Reworking an antibody Fv against an actinomycete ester cyclase

The most distinctive residue at this site is a glutamate that both chains of the antibody reach at once, one of them with a lysine of opposite charge. Around it lie a loop rich in glycine and proline, a pair of arginines and a greasy patch of valine and methionines. The target is an ester cyclase from Actinomycetes, and the binder is an antibody Fv, made of a heavy chain (HC) and a light chain (LC). The structures here are modelled, and each change in binding is a computational model's forecast, not a laboratory observation.

Target: MEVLDGLYRRWLFEVWNGDFGVTGQILAPDFTGHWPNLEVRGPAEAADQVRRSHEYFTGVRTSLDVGPVIDGSGGDGMVAAGWSFHGAYRGGIPGATAEPGTPVSFRGQDIFRARDGRFAEYWVVSDVMGMMTALGALG
Starting design: VH: QVQLQQSGAELVKPGASVKLSCKASGYLSIFDATYWVKQRPGQGLEWIGEIMWYIDKTNFNEKFKSKATLTVDKSSSTAYMQLSSLTSEDSAVYYCTRGAFRKYWGQGTLVTVSA VL: DIQMTQSPASLSVSVGETVTITCRASENIYRVLAWYQQKQGKSPQLLVYAADVLKDGVPSRFSGSGSGTQYSLKINSLQSEDFGSYYCQHGWRIPYTFGGGTKLEIK

The two are predicted to dock like this:
Amino acid sequence: MEVLDGLYRRWLFEVWNGDFGVTGQILAPDFTGHWPNLEVRGPAEAADQVRRSHEYFTGVRTSLDVGPVIDGSGGDGMVAAGWSFHGAYRGGIPGATAEPGTPVSFRGQDIFRARDGRFAEYWVVSDVMGMMTALGALG
Amino acid sequence: QVQLQQSGAELVKPGASVKLSCKASGYLSIFDATYWVKQRPGQGLEWIGEIMWYIDKTNFNEKFKSKATLTVDKSSSTAYMQLSSLTSEDSAVYYCTRGAFRKYWGQGTLVTVSA
Amino acid sequence: DIQMTQSPASLSVSVGETVTITCRASENIYRVLAWYQQKQGKSPQLLVYAADVLKDGVPSRFSGSGSGTQYSLKINSLQSEDFGSYYCQHGWRIPYTFGGGTKLEIK
């Protein structure tokens, strides 16, 4: 419980706050991440996936809206949580009409499987399409 | 790492069409777009247009709107640009790019339009 | 269309010198600006995006700055591998125009 809560808070607040190397400390070497239409393998690819969000947004902050809900003990188990992403649009999204500096937020949900004190598998969904609409990128 | 592999050089006659390809590995997101850039010998760079992979949206430089047609094949991770009604002004190297601020570039495809 | 006026068009400098390349936009581009390096016979490579953010792996001797309509790329302590052509490009509104380029030659 305490271990898995700590791992999740490092993911949500340290990695997403721009400390991308933390993925090497909290994710298993054989980590598999399931983003919509994308499989991410290993801590380095997970760091890259998060870093790409910082290319389009500045002032990235996350909030924990629900949970984490934890089923397990020690370093093993499942973690589920609901979160919000906050940032300011930097520019560069194809077709977007919003000015740089426009505040952006959207929500999502995480599920992690932990093994031996590290996250080994991950599932995420988020309302990225709602965010794209708010920036005028969908027309 | 995203890698972009472009199709080989083309030698074509005026008035013909050519279809260039750009195969990508490793990146598929809602922000994902393929951008196309033209560089004539000894000249600078011109942005042609872009196609977003997961929504049905293209944006063009008006200069190229009647010249270029952009499509994607998601199953093969390949973007295409067809250039029509070729003239000598279309002789150039054509690059595909992907990622924020054109972070990843293909190696370029030389198109030569010759009588 | 937003015009990007890049200067100088060419520059001869020695290894170890500091170089500044400028790019002026015809209207505000809100720091949505990138700098690229293109070596002879190669594709352009991104150096700086969002006016001042260095791409991972680019040496810290490169830096970008600017806002509004005026932007600069600075190369401190030039190295022999830095010669080539440099381009700016805005990404604010279509068409995303490039500057005319700066050819950087080693003296």

Residues are numbered sequentially along each chain. The shared glutamate is target E55: HC K103 forms a salt bridge with it, while HC A100 and LC Y49 pack against it. HC CDR1 and CDR2 cover the greasy patch (target V128, M129, M131, M132) and target P94. HC F101 lies on target G91 and G92, and LC CDR1 and CDR3 meet target P100. Each mutant below is compared with the parent, meaning the best design so far.

The first mutation is LC Y49N, in the light-chain framework. In the parent, Y49 packs on target E55. Given Y49N, the variant is expected to fall far short of the parent in binding the target, so the parent is kept. The model does not place N49 reliably, so its new contacts are unknown. A likely reason is size: asparagine is much smaller than tyrosine and has no ring to lay against E55.

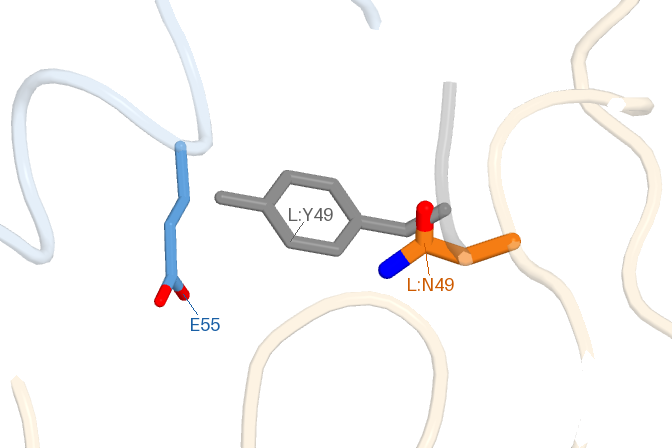
Close-up of LC Y49N beside target E55, with the old side chain in gray, the new one in orange and the target in blue. Throughout, dashed lines are the polar contacts of just the one model drawn; the description keeps to bonds found in a majority of the models.

Next comes HC Y104V, at the end of CDR3. Y104 makes only slight contact with target R52. With Y104V introduced, the predicted affinity of the binder for the target falls, and the parent stays. No dependable position emerges for V104. Valine gives up the tyrosine's ring and hydroxyl, but so slight a contact does not really explain the loss.

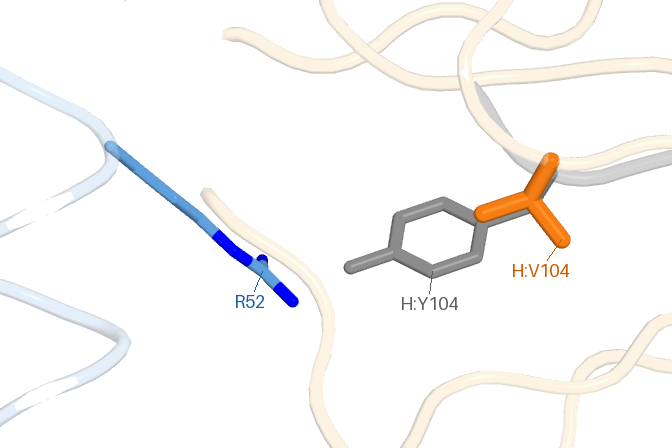
Close-up of HC Y104V, with target R52 drawn.

The third mutant carries LC R31N, in CDR1. R31 has no lasting contact with the target in the parent. In our computational screen, R31N is predicted to weaken binding, and the parent is unchanged. The modelled position of N31 is uncertain too. The mutation removes a positive charge, but the contacts offer no explanation for why that should matter.

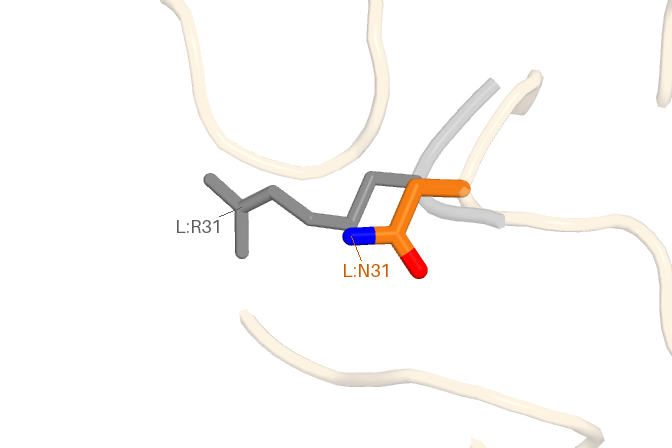
Close-up of LC R31N, where no target residue is close enough to be drawn.

HC Y54L follows, in CDR2. Y54 just grazes target N37. Once Y54L is made, the binder is predicted to grip the target far more loosely than the parent does, so Y54 remains. Where L54 settles is unclear. Leucine is greasy like tyrosine but lacks its ring and hydroxyl, which may matter beside a polar asparagine. Even so, the effect is larger than the parent's faint contact would suggest.

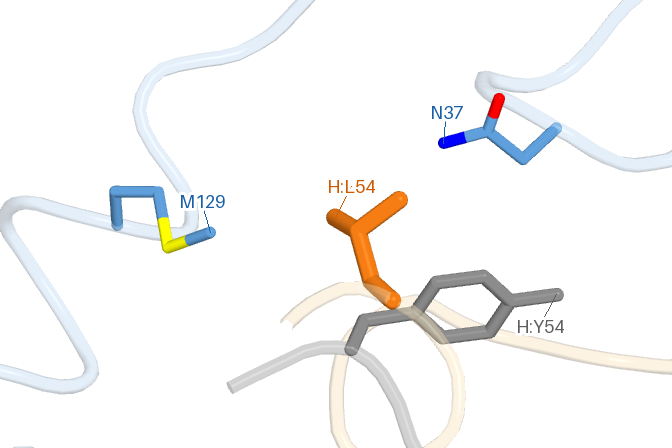
Close-up of HC Y54L, with target N37 and M129 drawn.

HC F31R is in CDR1, facing the greasy patch. F31 packs on target Y56, M131 and M132. Given F31R, the variant is expected to fall far short of the parent in binding the target, and it is not carried forward. The model cannot settle R31 in a trustworthy position. The probable cause is charge: arginine brings a positive group to a surface that had been offering a phenylalanine mostly greasy neighbors.

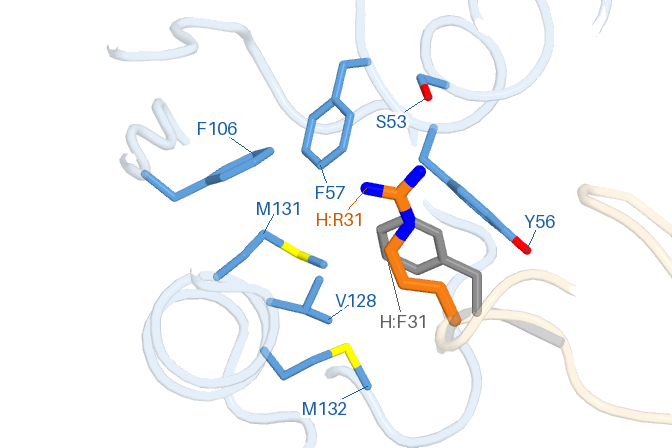
Close-up of HC F31R, with target S53, Y56, F57, F106, V128, M131 and M132 drawn.

HC F101W is in CDR3, where F101 packs on target G91 and G92. With F101W introduced, the predicted affinity of the binder for the target rises, and this mutant becomes the new parent. W101 still covers both glycines, and its side chain also packs on E55 and hydrogen-bonds to that residue's backbone. Elsewhere the picture is mixed: LC D56 now packs on target R51, while HC I55 loses target M129, LC A50 loses target R90, and HC A100 loses its backbone hydrogen bond to target Y56. The gain probably comes from tryptophan's larger aromatic surface and its polar group, which phenylalanine lacks.

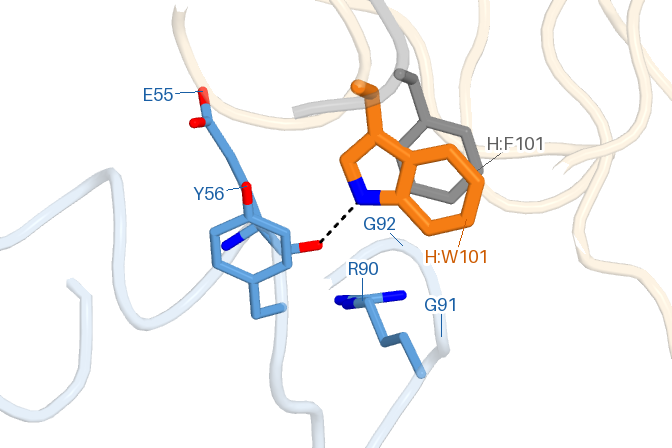
Close-up of HC F101W, with target E55, Y56, R90, G91 and G92 drawn.

In this new parent, HC S29G changes a CDR1 residue that packs on target R52 and hydrogen-bonds to it. In our computational screen, S29G is predicted to weaken binding, so S29 stays. G29 makes only slight contact with target L38. HC F31 picks up target I93, but LC D56 no longer packs on target R51. The simplest inference is that glycine, having no side chain, cannot replace what the serine gave to R52.

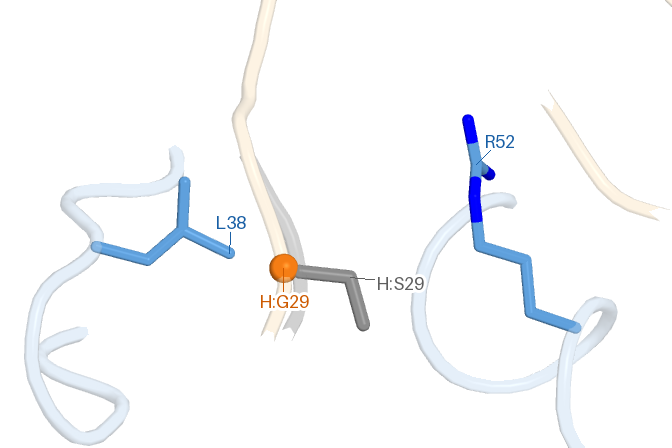
Close-up of HC S29G, with target L38 and R52 drawn.

HC F31V returns to the greasy patch, where F31 now packs on target V128, M131 and M132. Once F31V is made, the binder is predicted to grip the target about as tightly as the parent does, and the parent is kept. V31 holds on to M132 alone. Valine is smaller but still greasy, and that shared character may be why the loss of contacts costs so little.

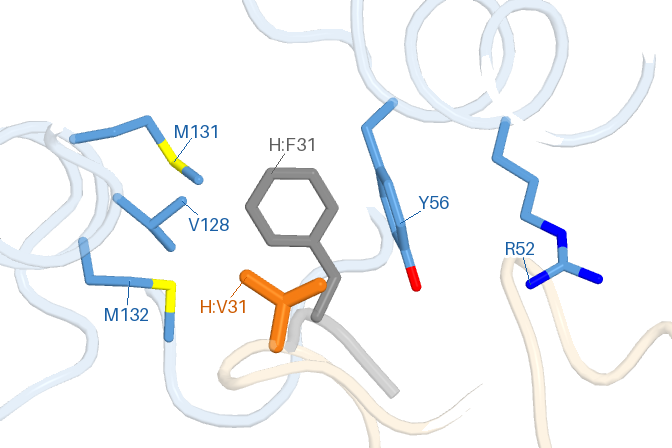
Close-up of HC F31V, with target R52, Y56, V128, M131 and M132 drawn.

HC W101M alters the tryptophan that packs on target E55, G91 and G92 and hydrogen-bonds to the E55 backbone. Given W101M, the variant is expected to fall far short of the parent in binding the target, so W101 remains. M101 has no well-defined position in the model. Methionine is greasy, but it has neither an aromatic ring nor tryptophan's polar group, and that is the likely deficit.

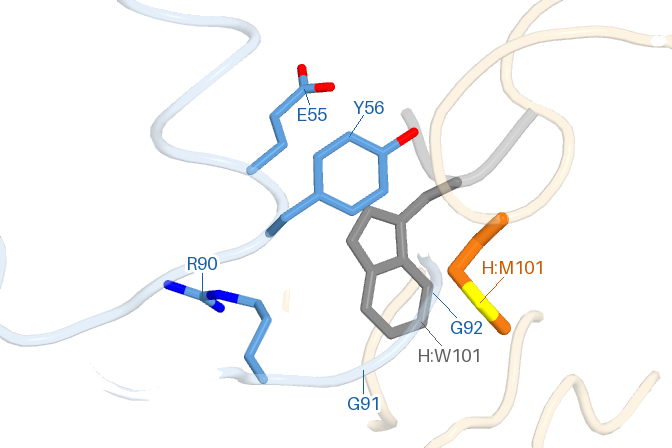
Close-up of HC W101M, with target E55, Y56, R90, G91 and G92 drawn.

HC L28R is near the start of CDR1, where L28 only brushes target L38. With L28R introduced, the predicted affinity of the binder for the target holds steady, and the parent is retained. R28 lightly touches target N37 and L38. Nearby, HC M52 gains packing on target G95 and HC Y54 gains it on target L138. Since neither side chain at position 28 engages the target firmly, it is reasonable that swapping them changes little.

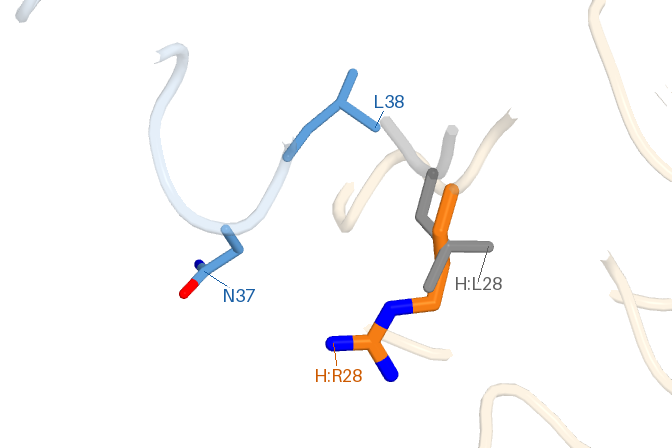
Close-up of HC L28R, with target N37 and L38 drawn.

LC V32H is in CDR1, where V32 packs on target G91. In our computational screen, V32H is predicted to weaken binding greatly, and V32 is kept. The model leaves the placement of H32 in doubt. Histidine is bulkier and more polar than valine, so it probably suits this small greasy contact poorly.

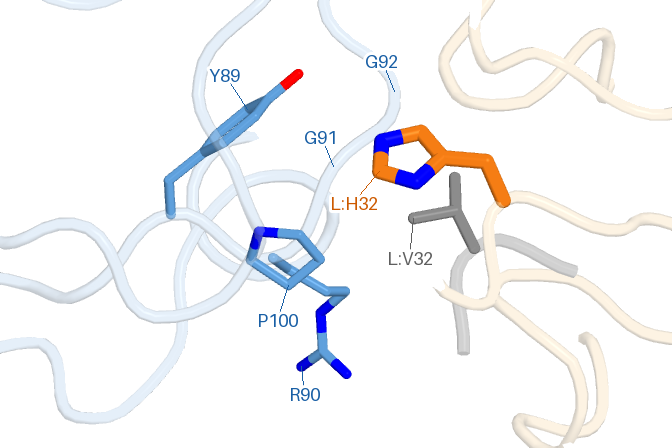
Close-up of LC V32H, with target Y89, R90, G91, G92 and P100 drawn.

LC Y49N appears again, this time in a parent that carries HC W101. Y49 still packs on target E55. Once Y49N is made, the binder is again predicted to grip the target far more loosely than the parent does, and Y49 stays. N49 is no better defined than before. The same inference fits: asparagine is too small to replace the tyrosine's ring, and the new tryptophan does not make up for it.

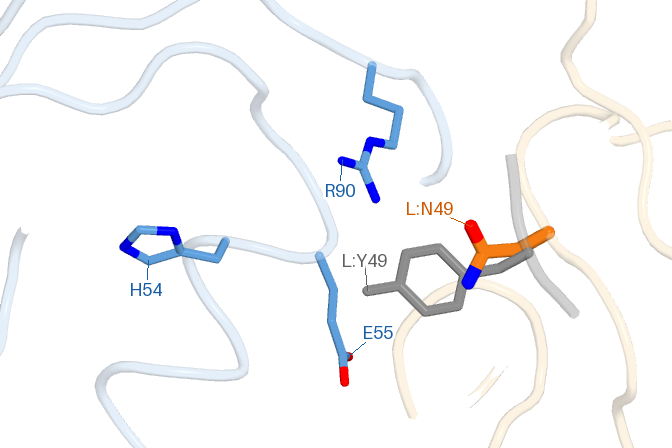
Close-up of LC Y49N in the parent with HC W101, with target H54, E55 and R90 drawn.

HC E50K is in CDR2, where E50 packs on target P94. Given E50K, the variant is expected to fall far short of the parent in binding the target, so E50 is retained. K50 cannot be positioned with any assurance. The mutation turns a negative charge into a positive one, which is probably the trouble, though the contacts do not show which neighbor objects.

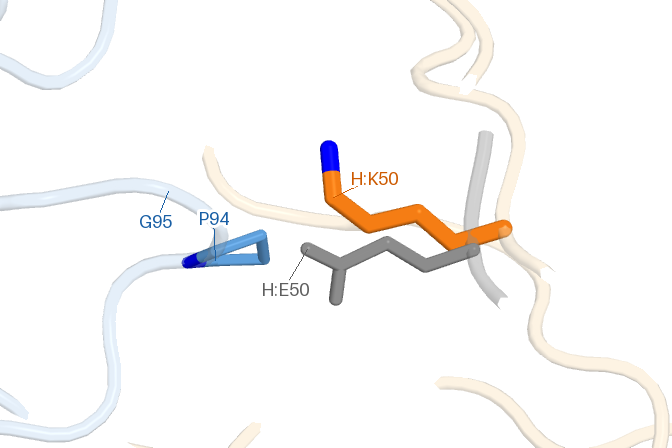
Close-up of HC E50K, with target P94 and G95 drawn.

LC Y30K is in CDR1, where Y30 packs on target P100. With Y30K introduced, the predicted affinity of the binder for the target rises by a large margin, and this mutant becomes the parent. K30 keeps the packing on P100 and adds a salt bridge with target E99. Elsewhere, HC F31 exchanges target M131 for M129, HC M52 packs on target G95, and LC A50 packs on target R90. Opposite charges are the natural explanation: lysine can pair with the glutamate, and tyrosine cannot.

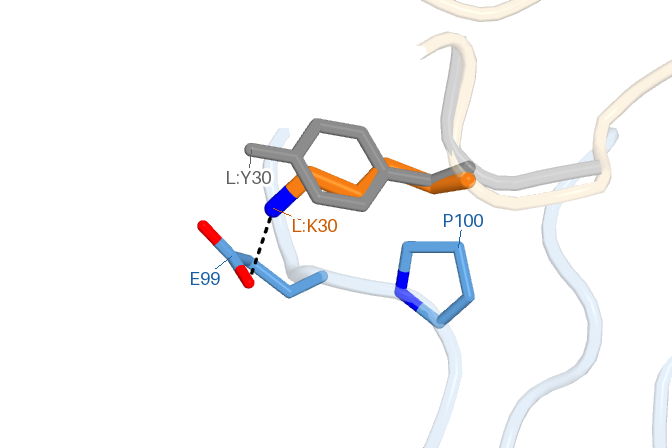
Close-up of LC Y30K, with target E99 and P100 drawn.

The next mutant combines four mutations: HC L28G + S29G + F31I and LC A50G. In the parent, L28 grazes target L38, S29 packs on target R52, F31 packs on target M129, and LC A50 packs on target R90. In our computational screen, the combination is predicted to strengthen binding, and it is carried forward. G28 makes a backbone hydrogen bond to R52, and G29 makes one backbone to backbone with target N37. I31 packs on target Y56 and M132, while LC G50 only skims R90. HC Y27 now packs on R52 and hydrogen-bonds to it, HC I30 trades N37 for target P36, and HC M52 loses G95. Glycine's lack of a side chain may let the CDR1 backbone come close to the target. Because the four mutations arrive together, none can be credited alone.

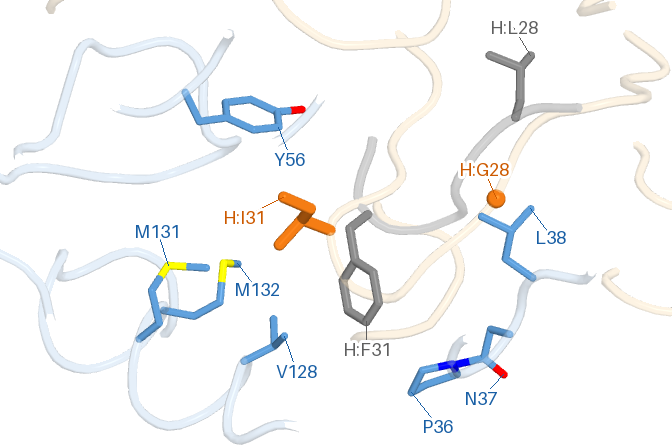
Close-up of HC F31I and L28G, with target P36, N37, L38, Y56, V128, M131 and M132 drawn.

That last mutant is the best design overall, and it is predicted to bind far better than the starting design. It differs from the start by HC L28G + S29G + F31I + F101W and LC Y30K + A50G.

Final design: VH: QVQLQQSGAELVKPGASVKLSCKASGYGGIIDATYWVKQRPGQGLEWIGEIMWYIDKTNFNEKFKSKATLTVDKSSSTAYMQLSSLTSEDSAVYYCTRGAWRKYWGQGTLVTVSA VL: DIQMTQSPASLSVSVGETVTITCRASENIKRVLAWYQQKQGKSPQLLVYGADVLKDGVPSRFSGSGSGTQYSLKINSLQSEDFGSYYCQHGWRIPYTFGGGTKLEIK

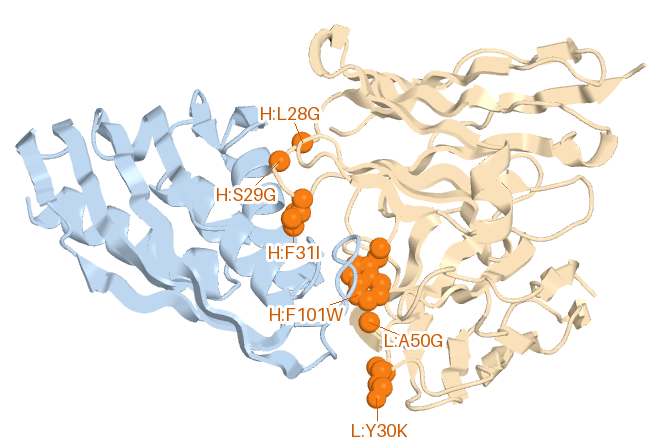
The whole final complex, with the target in pale blue, the binder in pale orange and the side chains that differ from the start as orange spheres.

What does this target want from a binder? Around target E55 and the neighboring glycines, the predictions favor large aromatic side chains. At HC 101, tryptophan does better than phenylalanine and far better than methionine. At LC 49, tyrosine is worth keeping, since asparagine is predicted to do great harm in both parents. HC K103 keeps its salt bridge with E55 in the final model and seems sensible to preserve, although no mutation tests it.

Along the edge formed by target E99 and P100, a lysine at LC 30 is favored because it can pair with the glutamate while still packing on the proline. LC 32 nearby favors a small greasy residue such as valine over histidine. Against target P94, HC 50 should stay acidic, as lysine there is predicted to be very costly.

Facing the greasy patch, HC 31 calls for an uncharged, greasy side chain. Phenylalanine and valine come out about equal, arginine is strongly disfavored, and isoleucine appears only within a successful combination. HC 54 and HC 104 are better left as tyrosine and LC 31 as arginine, although their contacts do not fully explain why.

The start of HC CDR1 calls for the most caution. At HC 28, leucine and arginine are predicted to be equivalent. At HC 29, glycine alone is predicted to hurt, yet it sits in the best design alongside HC G28, HC I31 and LC G50. The backbone contacts there are promising, but these glycines are best treated as part of a set, not as improvements proven one by one.